# An antibody Fv against a bacterial HicA toxin

The binder covered a face of β-strands and an adjoining helix on its target, a HicA family toxin from a bacterial type II toxin-antitoxin system. This surface mixes basic side chains with aromatic and aliphatic patches.

Target: MKAREFDSVVAKFRMETRHGRDLHAWLTYEGKVLVRTKRSGGRDDHPKDLVRSQLKLDEQQLHAAIRCTFGREDYLAHLRKKGII

Starting Fv: VH: EVQLVESGPALVKPTQTLTLTCSFSGFSITTDIVDLSWIRQPPGKALEWLALIYLNEDVDYITYSSSLKTRLTISKDTSKSQVVLTMTNMDPVDTATYYCARVEFYAGVYSNYFDLWGRGTLVTVSS VL: QPVLTQPPSASGTPGQRVTISCSGSSSNIGRNAVSWYQQVPGTAPKLLIYGNSKRPSGVPDRFSGSKSATSASLAISGLQSEDEADYYCAAEDESESGVFVFGGGTKLTVL

Here is the predicted structure of the unmutated complex.
């Protein structure tokens, strides 16, 4: 996935971020970190399957998150269905 | 109770391959963000980090010590709650206590750290 | 060679305050949080400090950590005989994601 696609998903989910060699992102809910993901600092393609797995998404959900049809509230509801929340 | 238990041979001959198993229990890998790491300590010497593997993903993410990466392989079997480390071409300088450790994350200042350690297993490499 | 530099030894008498330094670089301590581990001889290391200065449950408040620039410090106030142990600092190194480096260790003797 492209760096801008990663950044768009992180922004839509309102994940916290930290820049370093990598861009790290995580979601905190009620004092607990629920998910973490990262990308390298470059604009090269990033491992989509690893990012998808770290976000606890299937391929269709990640695609929908990239295309703006799956937002933060959809994501929180999804995490609740999986028992993460 | 959270536990990590290392197992493997106490004695290995030079050139042989070492296989170590870390058995873990007492924490959720589906809801917690945890990783597992191997660290070794030669007798009377400092701790040396070896490898890290993600526990809670369907896709393996693995990092090795750059100086040892050609000799190391780490894998997991989450159905057995095990992580396996393999180290090829053992040499007497590889004599050490080998630890597995759980890696936790603190978001406040972005900190990864080893919050729980196994008791370790001594591996002697001798001819 | 250990990537992080610690004094090989330190000493104090009961009740004193002792500090143990950990010197790194911009690629590790300069960017990343420091953790500290206590190792009593013959036992596994135990987490003492994480996130530069946070104590896990069960660690007395006489243990404290701090970080400035590329260096970190562990302080032990009210030194006790059971504090005699080896102490290690650790940090992630930005040369690779997920890479950890340790200090060479400091043997603390309680006189």
């Amino acid at each position: 996935m492209k760096a801008r696609e990663f950044d768009s998903v992180v922004a839509k989910f309102r994940m916290e971020t930290r820049h370093g060699r990598d861009l790290h992102a995580w979601l905190t809910y009620e004092g607990k970190v629920l998910v973490r993901t990262k990308r390298s600092g470059g604009r090269d393609d990033h491992p989509k399957d690893l990012v998808r797995s770290q976000l606890k998404l299937d391929e269709q959900q990640l695609h929908a998150a990239i295309r703006c049809t799956f937002g933060r509230e959809d994501y929180l509801a999804h995490l609740r269905k999986k028992g993460i929340i | 109770e959270v536990q990590l238990v290392e197992s493997g041979p106490a004695l290995v001959k030079p050139t042989q391959t070492l296989t170590l198993t870390c058995s873990f229990s007492g924490f959720s890998i589906t809801t917690d963000i945890v990783d597992l790491s191997w660290i070794r300590q030669p007798p009377g010497k400092a701790l040396e980090w070896l490898a890290l593997i993600y526990l809670n993903e369907d896709v393996d993410y693995i990092t090795y010590s750059s100086s040892l990466k050609t000799r190391l392989t780490i894998s997991k079997d989450t159905s057995k709650s095990q992580v396996v480390l393999t180290m090829t071409n053992m040499d007497p300088v590889d004599t050490a206590t080998y630890y597995c450790a759980r890696v936790e994350f603190y978001a406040g200042v972005y900190s990864n750290y080893f919050d729980l350690w196994g008791r370790g297993t001594l591996v002697t490499v001798s001819s | 060679q250990p990537v992080l530099t610690q004094p090989p030894s330190a000493s104090g008498t009961p009740g004193q305050r002792v500090t143990i330094s950990c010197s790194g670089s911009s690629s590790n301590i300069g960017r990343n949080a420091v953790s500290w581990y206590q190792q009593v001889p013959g036992t596994a290391p135990k987490l003492l400090i994480y996130g530069n200065s946070k104590r896990p449950s069960g660690v007395p408040d006489r243990f404290s950590g701090s970080k400035s620039a590329t260096s970190a410090s562990l302080a032990i106030s009210g030194l006790q005989s059971e504090d005699e142990a080896d102490y290690y600092c650790a940090a992630e190194d930005e040369s690779e994601s997920g890479v950890f480096v340790f200090g060479g260790g400091t043997k603390l003797t309680v006189l």

Nothing here was measured, since every structure and every effect on binding came from a prediction model. Numbering runs sequentially along each chain and follows no antibody scheme. Binder residues are marked heavy-chain or light-chain, and all others belong to the target. Each step edited the parent, the best design up to that point.

## The strand face around Arg18 and Trp26

Step 1 paired heavy-chain D58F and Y110W, and computed binding went down sharply. Heavy-chain Asp58 had made a backbone hydrogen bond with Ser53, while heavy-chain Tyr110 had lain against Arg18, His24 and Trp26 and hydrogen-bonded to His24 and Arg36. Tryptophan is bulkier and lacks the hydroxyl, but the variant could not be placed reliably, leaving the cause open.

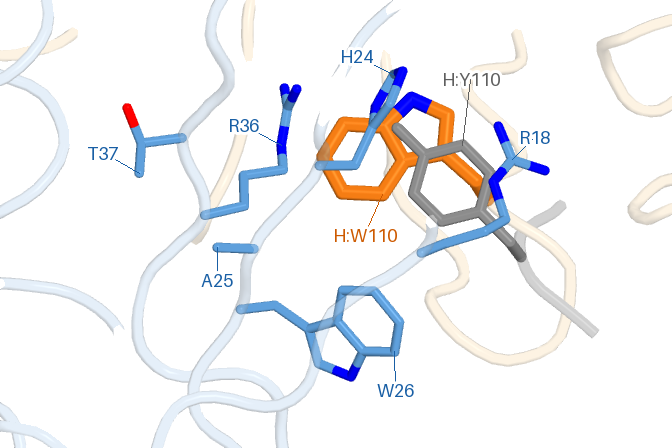
Heavy-chain Y110W near Arg18, His24, Trp26 and Arg36, with the old side chain gray, the new one orange and target residues blue. Here and below, any dashes link polar atoms that lie close in one sampled model; a bond that most other predictions lack is treated as absent in the text.

In step 2, light-chain N32G alone made predicted binding much weaker. The asparagine had hydrogen-bonded to Arg18. Glycine has no side chain and loosens a loop, and either effect might explain why no dependable complex emerged.

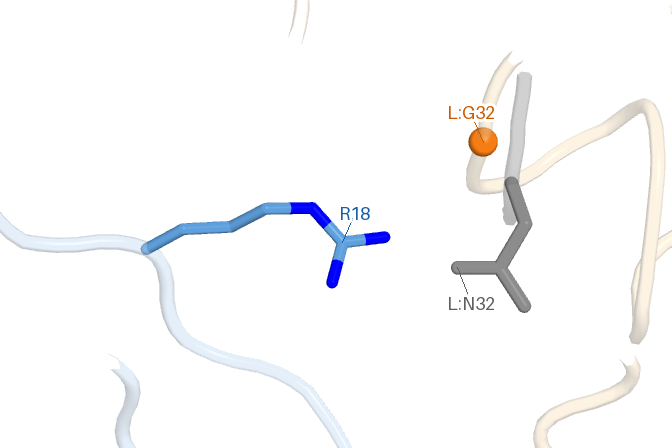
Light-chain N32G beside Arg18.

Step 3 combined heavy-chain D58N, A107I and N112G with light-chain N32F, and computed binding fell steeply. Heavy-chain Ala107 had rested on Trp26, where isoleucine might crowd, and the two replaced asparagines had hydrogen-bonded to Arg36 and Arg18. With the geometry uncertain, no single edit could be blamed.

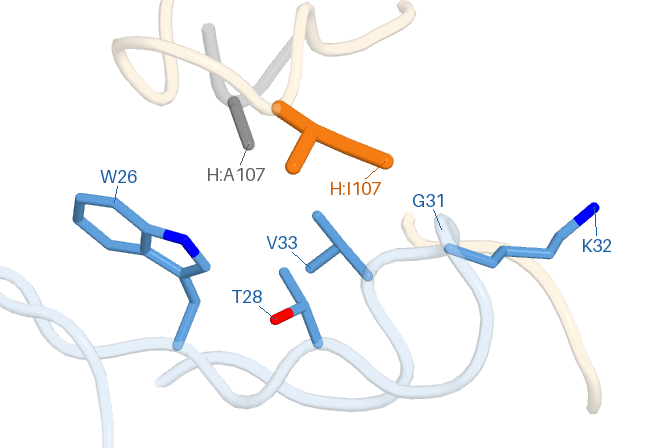
Heavy-chain A107I near Trp26 and Val33.

Heavy-chain Y110Q with light-chain N32W, step 4, gave far weaker predicted binding. The binding mode was unresolved, but both original residues had touched Arg18, so trading away a ring and a small amide may have disturbed that site from two sides.

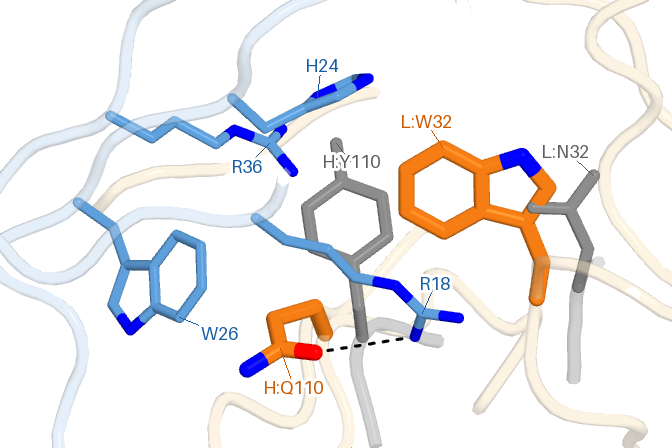
Heavy-chain Y110Q and light-chain N32W with Arg18, His24, Trp26 and Arg36.

## The helix and the neighboring strands

Step 5, heavy-chain E57W, left computed binding about level. The glutamate had leaned on Gln54, and tryptophan reached Leu50 as well. The position evidently had room for a large ring, but the extra contact brought no clear benefit, and the edit was not kept.

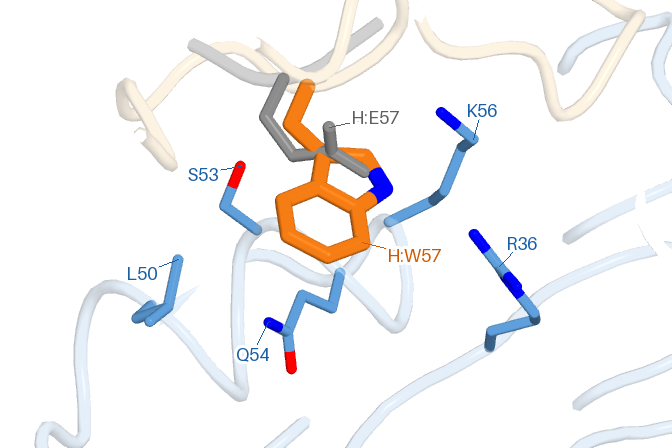
Heavy-chain E57W near Leu50 and Gln54.

With heavy-chain I33K and Y110M in step 6, computed binding went down a long way, and no credible arrangement was found. Heavy-chain Ile33 had sat against Val33, Val35 and Arg36, a poor setting for a positive charge. Methionine, for its part, could not supply the tyrosine's ring or hydroxyl.

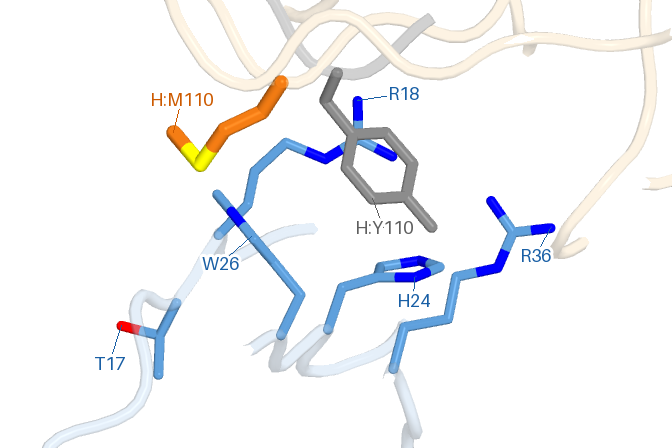
Heavy-chain Y110M with Arg18, His24, Trp26 and Arg36.

Step 7 introduced heavy-chain T31F, Y54F, Y61S and F105D, and predicted binding was much weaker. The first two positions had only grazed the target. Heavy-chain Tyr61, however, had covered Lys38 and Leu50, and heavy-chain Phe105 had nestled against Trp26, Val33 and Arg36. Losing those rings was a plausible cause, though no trustworthy structure could confirm it.

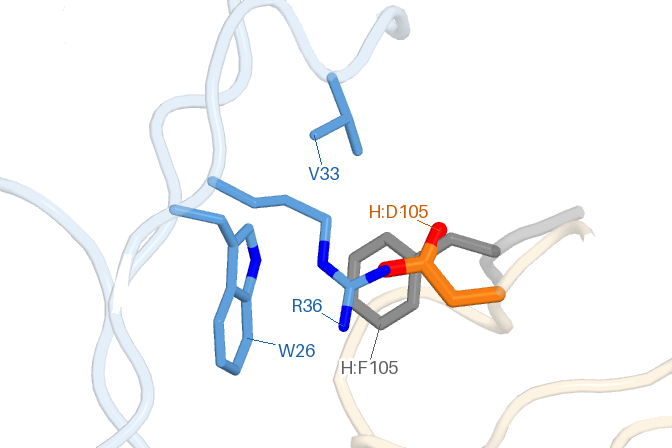
Heavy-chain F105D, overlaid on the parent's pose, near Trp26, Val33 and Arg36.

Computed binding dropped heavily in step 8, which made only heavy-chain D58I. The aspartate's hydrogen bond with Ser53 had involved backbone, so that contact did not readily explain the result, and the new placement was uncertain. A branched, nonpolar side chain may have suited neither the loop nor this polar stretch of helix.

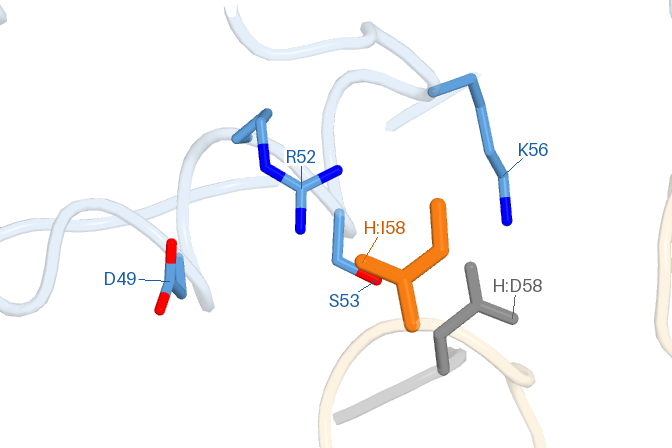
Heavy-chain D58I, overlaid on the parent's pose, near Asp49, Arg52, Ser53 and Lys56.

Step 9 joined heavy-chain E57P to light-chain N32G, and predicted binding was far weaker, with no settled complex. Proline might have strained the loop beside Gln54, but the glycine edit had been as damaging alone, so little could be learned about proline.

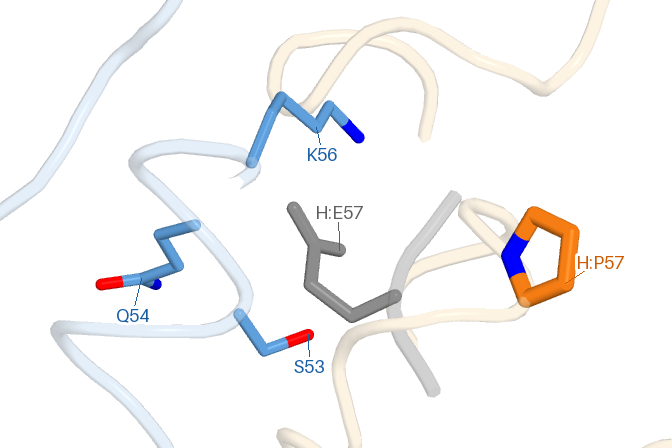
Heavy-chain E57P, overlaid on the parent's pose, near Ser53, Gln54 and Lys56.

After heavy-chain N56A and light-chain S95Q in step 10, computed binding was essentially unchanged. The heavy-chain position lost its backbone hydrogen bond to Lys56 and merely brushed Ser53, while the light-chain position still scarcely reached Arg21. Elsewhere, heavy-chain Thr31 met Ile84 and heavy-chain Asp58 formed a salt bridge with Arg52, perhaps offsetting the loss. The starting design remained the parent.

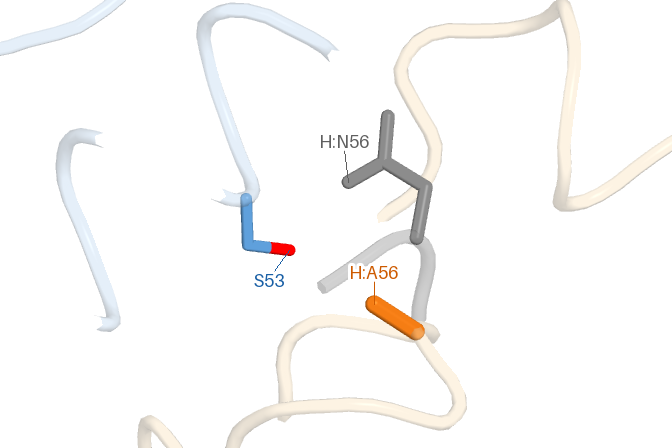
Heavy-chain N56A beside Ser53, with the parent laid onto the new pose.

## Around Lys38 and the Arg21 loop

Step 11 made light-chain E94D and G98D, and computed binding went up greatly. The shorter light-chain Asp94 gave up a salt bridge to Arg18 but stayed against Arg21. Where glycine had made no lasting contact, light-chain Asp98 formed a salt bridge with Lys38, despite the like charge of Asp22 nearby. Light-chain Ser97 lost its hydrogen bond to Lys38, and heavy-chain Asp58 paired with Arg52. Charge pairing at Lys38 was an attractive explanation, although neither edit was tested alone. Both passed into the new parent.

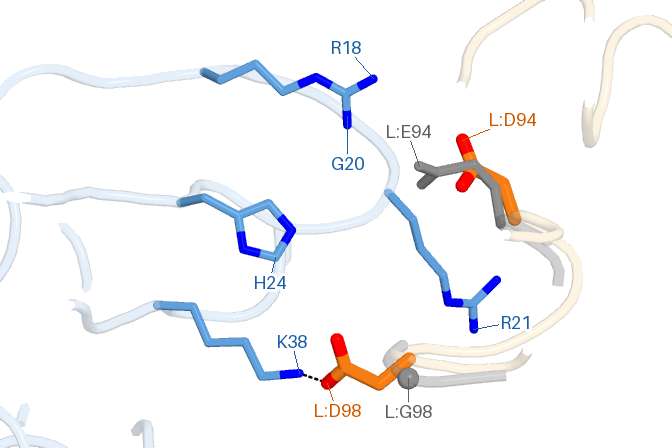
Light-chain E94D and G98D with Arg18, Arg21 and Lys38.

Predicted binding was much weaker in step 12, with heavy-chain I33L, Y54N, D58W and F105Y. No reliable model resulted. The tryptophan removed the acid that had engaged Arg52 and Ser53, while the other edits altered side chains lying on the Val33 strand, Leu50 and Trp26, so several causes were possible.

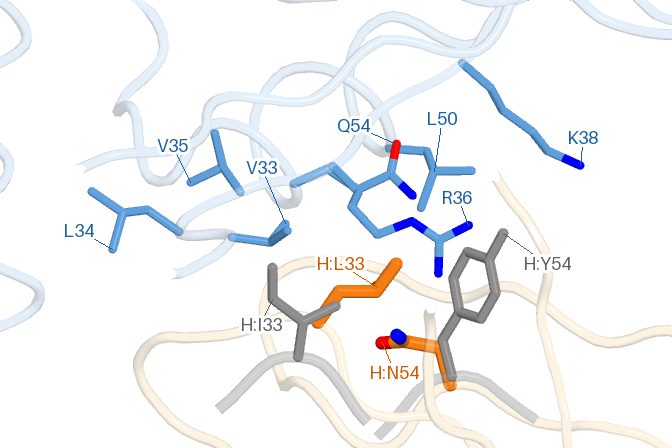
Heavy-chain I33L and Y54N, overlaid on the parent's pose, near Val33, Val35, Lys38 and Leu50.

Step 13 brought heavy-chain D32S and Y61L together with light-chain S97E and D98N, and computed binding went down markedly. Heavy-chain Asp32 had made no steady contact, but the edits removed both the tyrosine hydroxyl and the acid that had held Lys38. They also put glutamate where serine had hydrogen-bonded to Asp22, inviting repulsion. These remained inferences, since the complex was poorly defined.

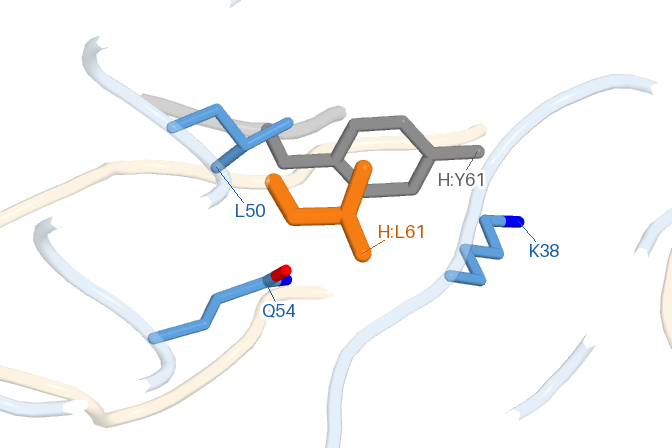
Heavy-chain Y61L near Lys38, Leu50 and Gln54.

Heavy-chain Y54E, alone in step 14, made predicted binding stronger. The tyrosine had rested on Leu50, whereas glutamate formed a salt bridge with Lys38, suggesting that an acid suited this spot better. Heavy-chain Ile29 gained a backbone hydrogen bond to Lys56, and heavy-chain Asn56 settled against Ser53 and Gln54. Meanwhile, heavy-chain Tyr61 lost its hydrogen bond to Lys38, and light-chain Asp94 let go of Arg21. This design became the parent.

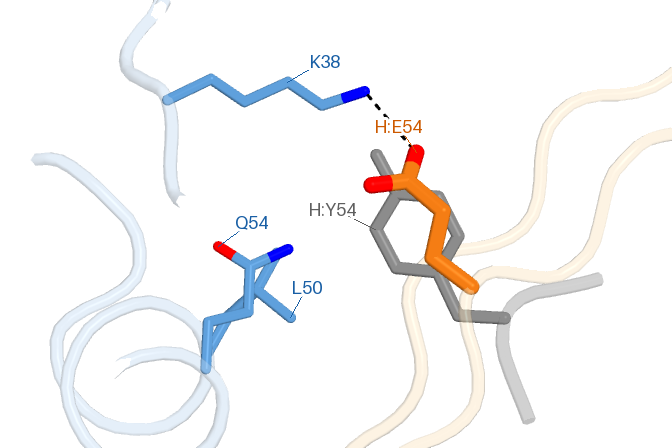
Heavy-chain Y54E with Lys38, Leu50 and Gln54.

In step 15, heavy-chain I29F, D35L and Y61W with light-chain D98N sent computed binding down. The phenylalanine kept the backbone bond to Lys56, and the tryptophan still covered Lys38 and Leu50. The two replaced aspartates had only skimmed the target, and their successors made no steady contact. Heavy-chain Glu54 lost its salt bridge to Lys38 and lay against Gln54, which may have contributed.

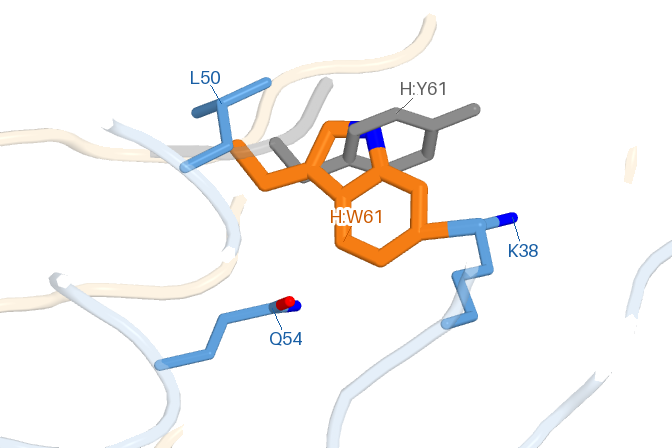
Heavy-chain Y61W near Lys38, Leu50 and Gln54.

Step 16 comprised heavy-chain I29N, D35K, D58R and Y61K, and predicted binding was far weaker. The last three edits put positive charges where the parent had approached Arg36, Arg52 and Lys38, respectively. Repulsion seemed likely, though the variant had no dependable placement.

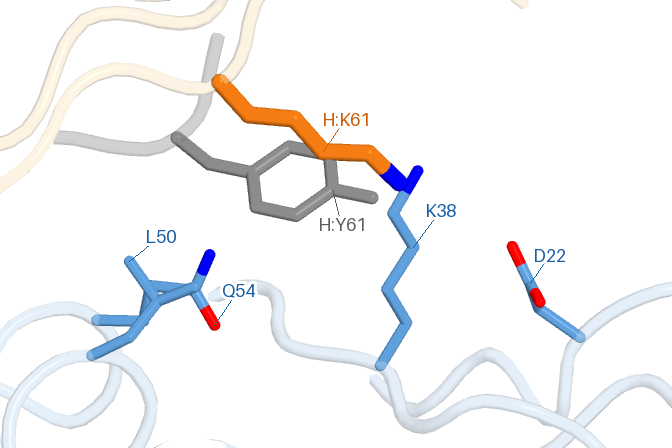
Heavy-chain Y61K near Asp22, Lys38 and Leu50.

With heavy-chain T30I and D35Q and light-chain D94E and E96D in step 17, computed binding went up. Heavy-chain Ile30 made a backbone hydrogen bond to Lys56, which threonine had only grazed, and heavy-chain Gln35 stayed marginal at Arg36. The restored light-chain Glu94 hydrogen-bonded to the Arg21 backbone, while light-chain position 96 lost its own bond to that residue. Heavy-chain Tyr61 and light-chain Ser97 regained hydrogen bonds to Lys38 and Asp22. Heavy-chain Glu54 lost its salt bridge, so that pairing was apparently not essential. All four edits were kept, and none could be credited alone.

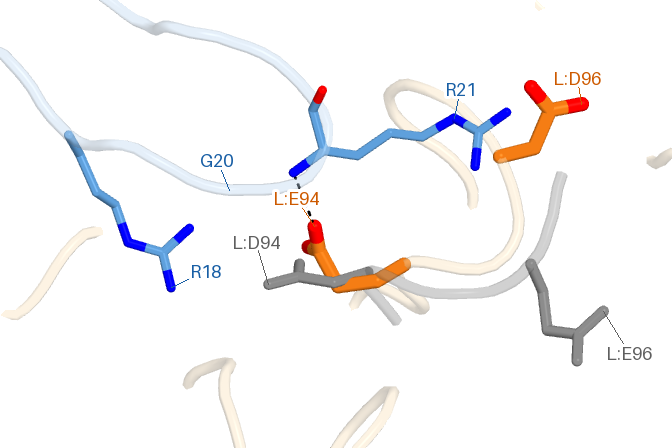
Light-chain D94E and E96D with Arg18, Gly20 and Arg21.

## The interface as a whole

The design from step 17 was the best overall, with a confidently modelled interface and much stronger predicted binding than the start. It carried heavy-chain T30I, D35Q and Y54E and light-chain E96D and G98D.

Final Fv: VH: EVQLVESGPALVKPTQTLTLTCSFSGFSIITDIVQLSWIRQPPGKALEWLALIELNEDVDYITYSSSLKTRLTISKDTSKSQVVLTMTNMDPVDTATYYCARVEFYAGVYSNYFDLWGRGTLVTVSS VL: QPVLTQPPSASGTPGQRVTISCSGSSSNIGRNAVSWYQQVPGTAPKLLIYGNSKRPSGVPDRFSGSKSATSASLAISGLQSEDEADYYCAAEDESDSDVFVFGGGTKLTVL

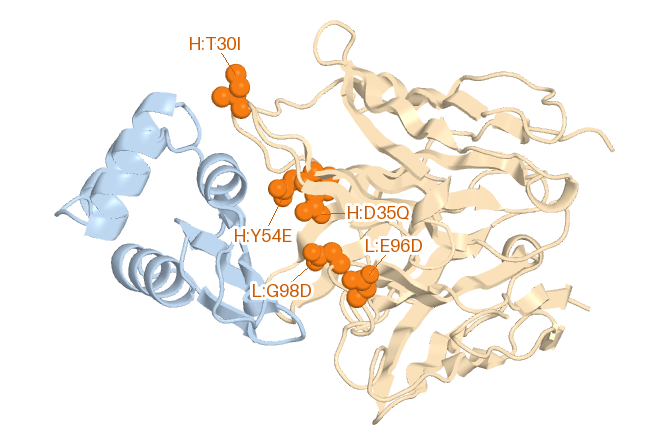
The final complex, with the target pale blue, the binder pale orange and side chains differing from the start as orange spheres.

The predictions favored nonpolar and aromatic cover for the strand face: heavy-chain Ile33 along Val33 to Arg36, heavy-chain Phe105, Ala107 and Tyr110 around Trp26, and heavy-chain Tyr61 over Lys38 and Leu50. These positions were only edited in combinations, so their individual importance remained an inference.

Around that core, they favored acids and amides facing the basic residues. Heavy-chain Asp58 paired with Arg52, light-chain Asp98 with Lys38, light-chain Asn32 with Arg18 and heavy-chain Asn112 with Arg36. Heavy-chain Glu54, which ended up hydrogen-bonded to Gln54, was preferred to tyrosine.

The clearest things to avoid were glycine at light-chain 32 and isoleucine at heavy-chain 58, each of which sharply weakened predicted binding alone. More tentatively, the predictions argued against replacing heavy-chain Tyr110 or adding positive charge opposite this already basic surface.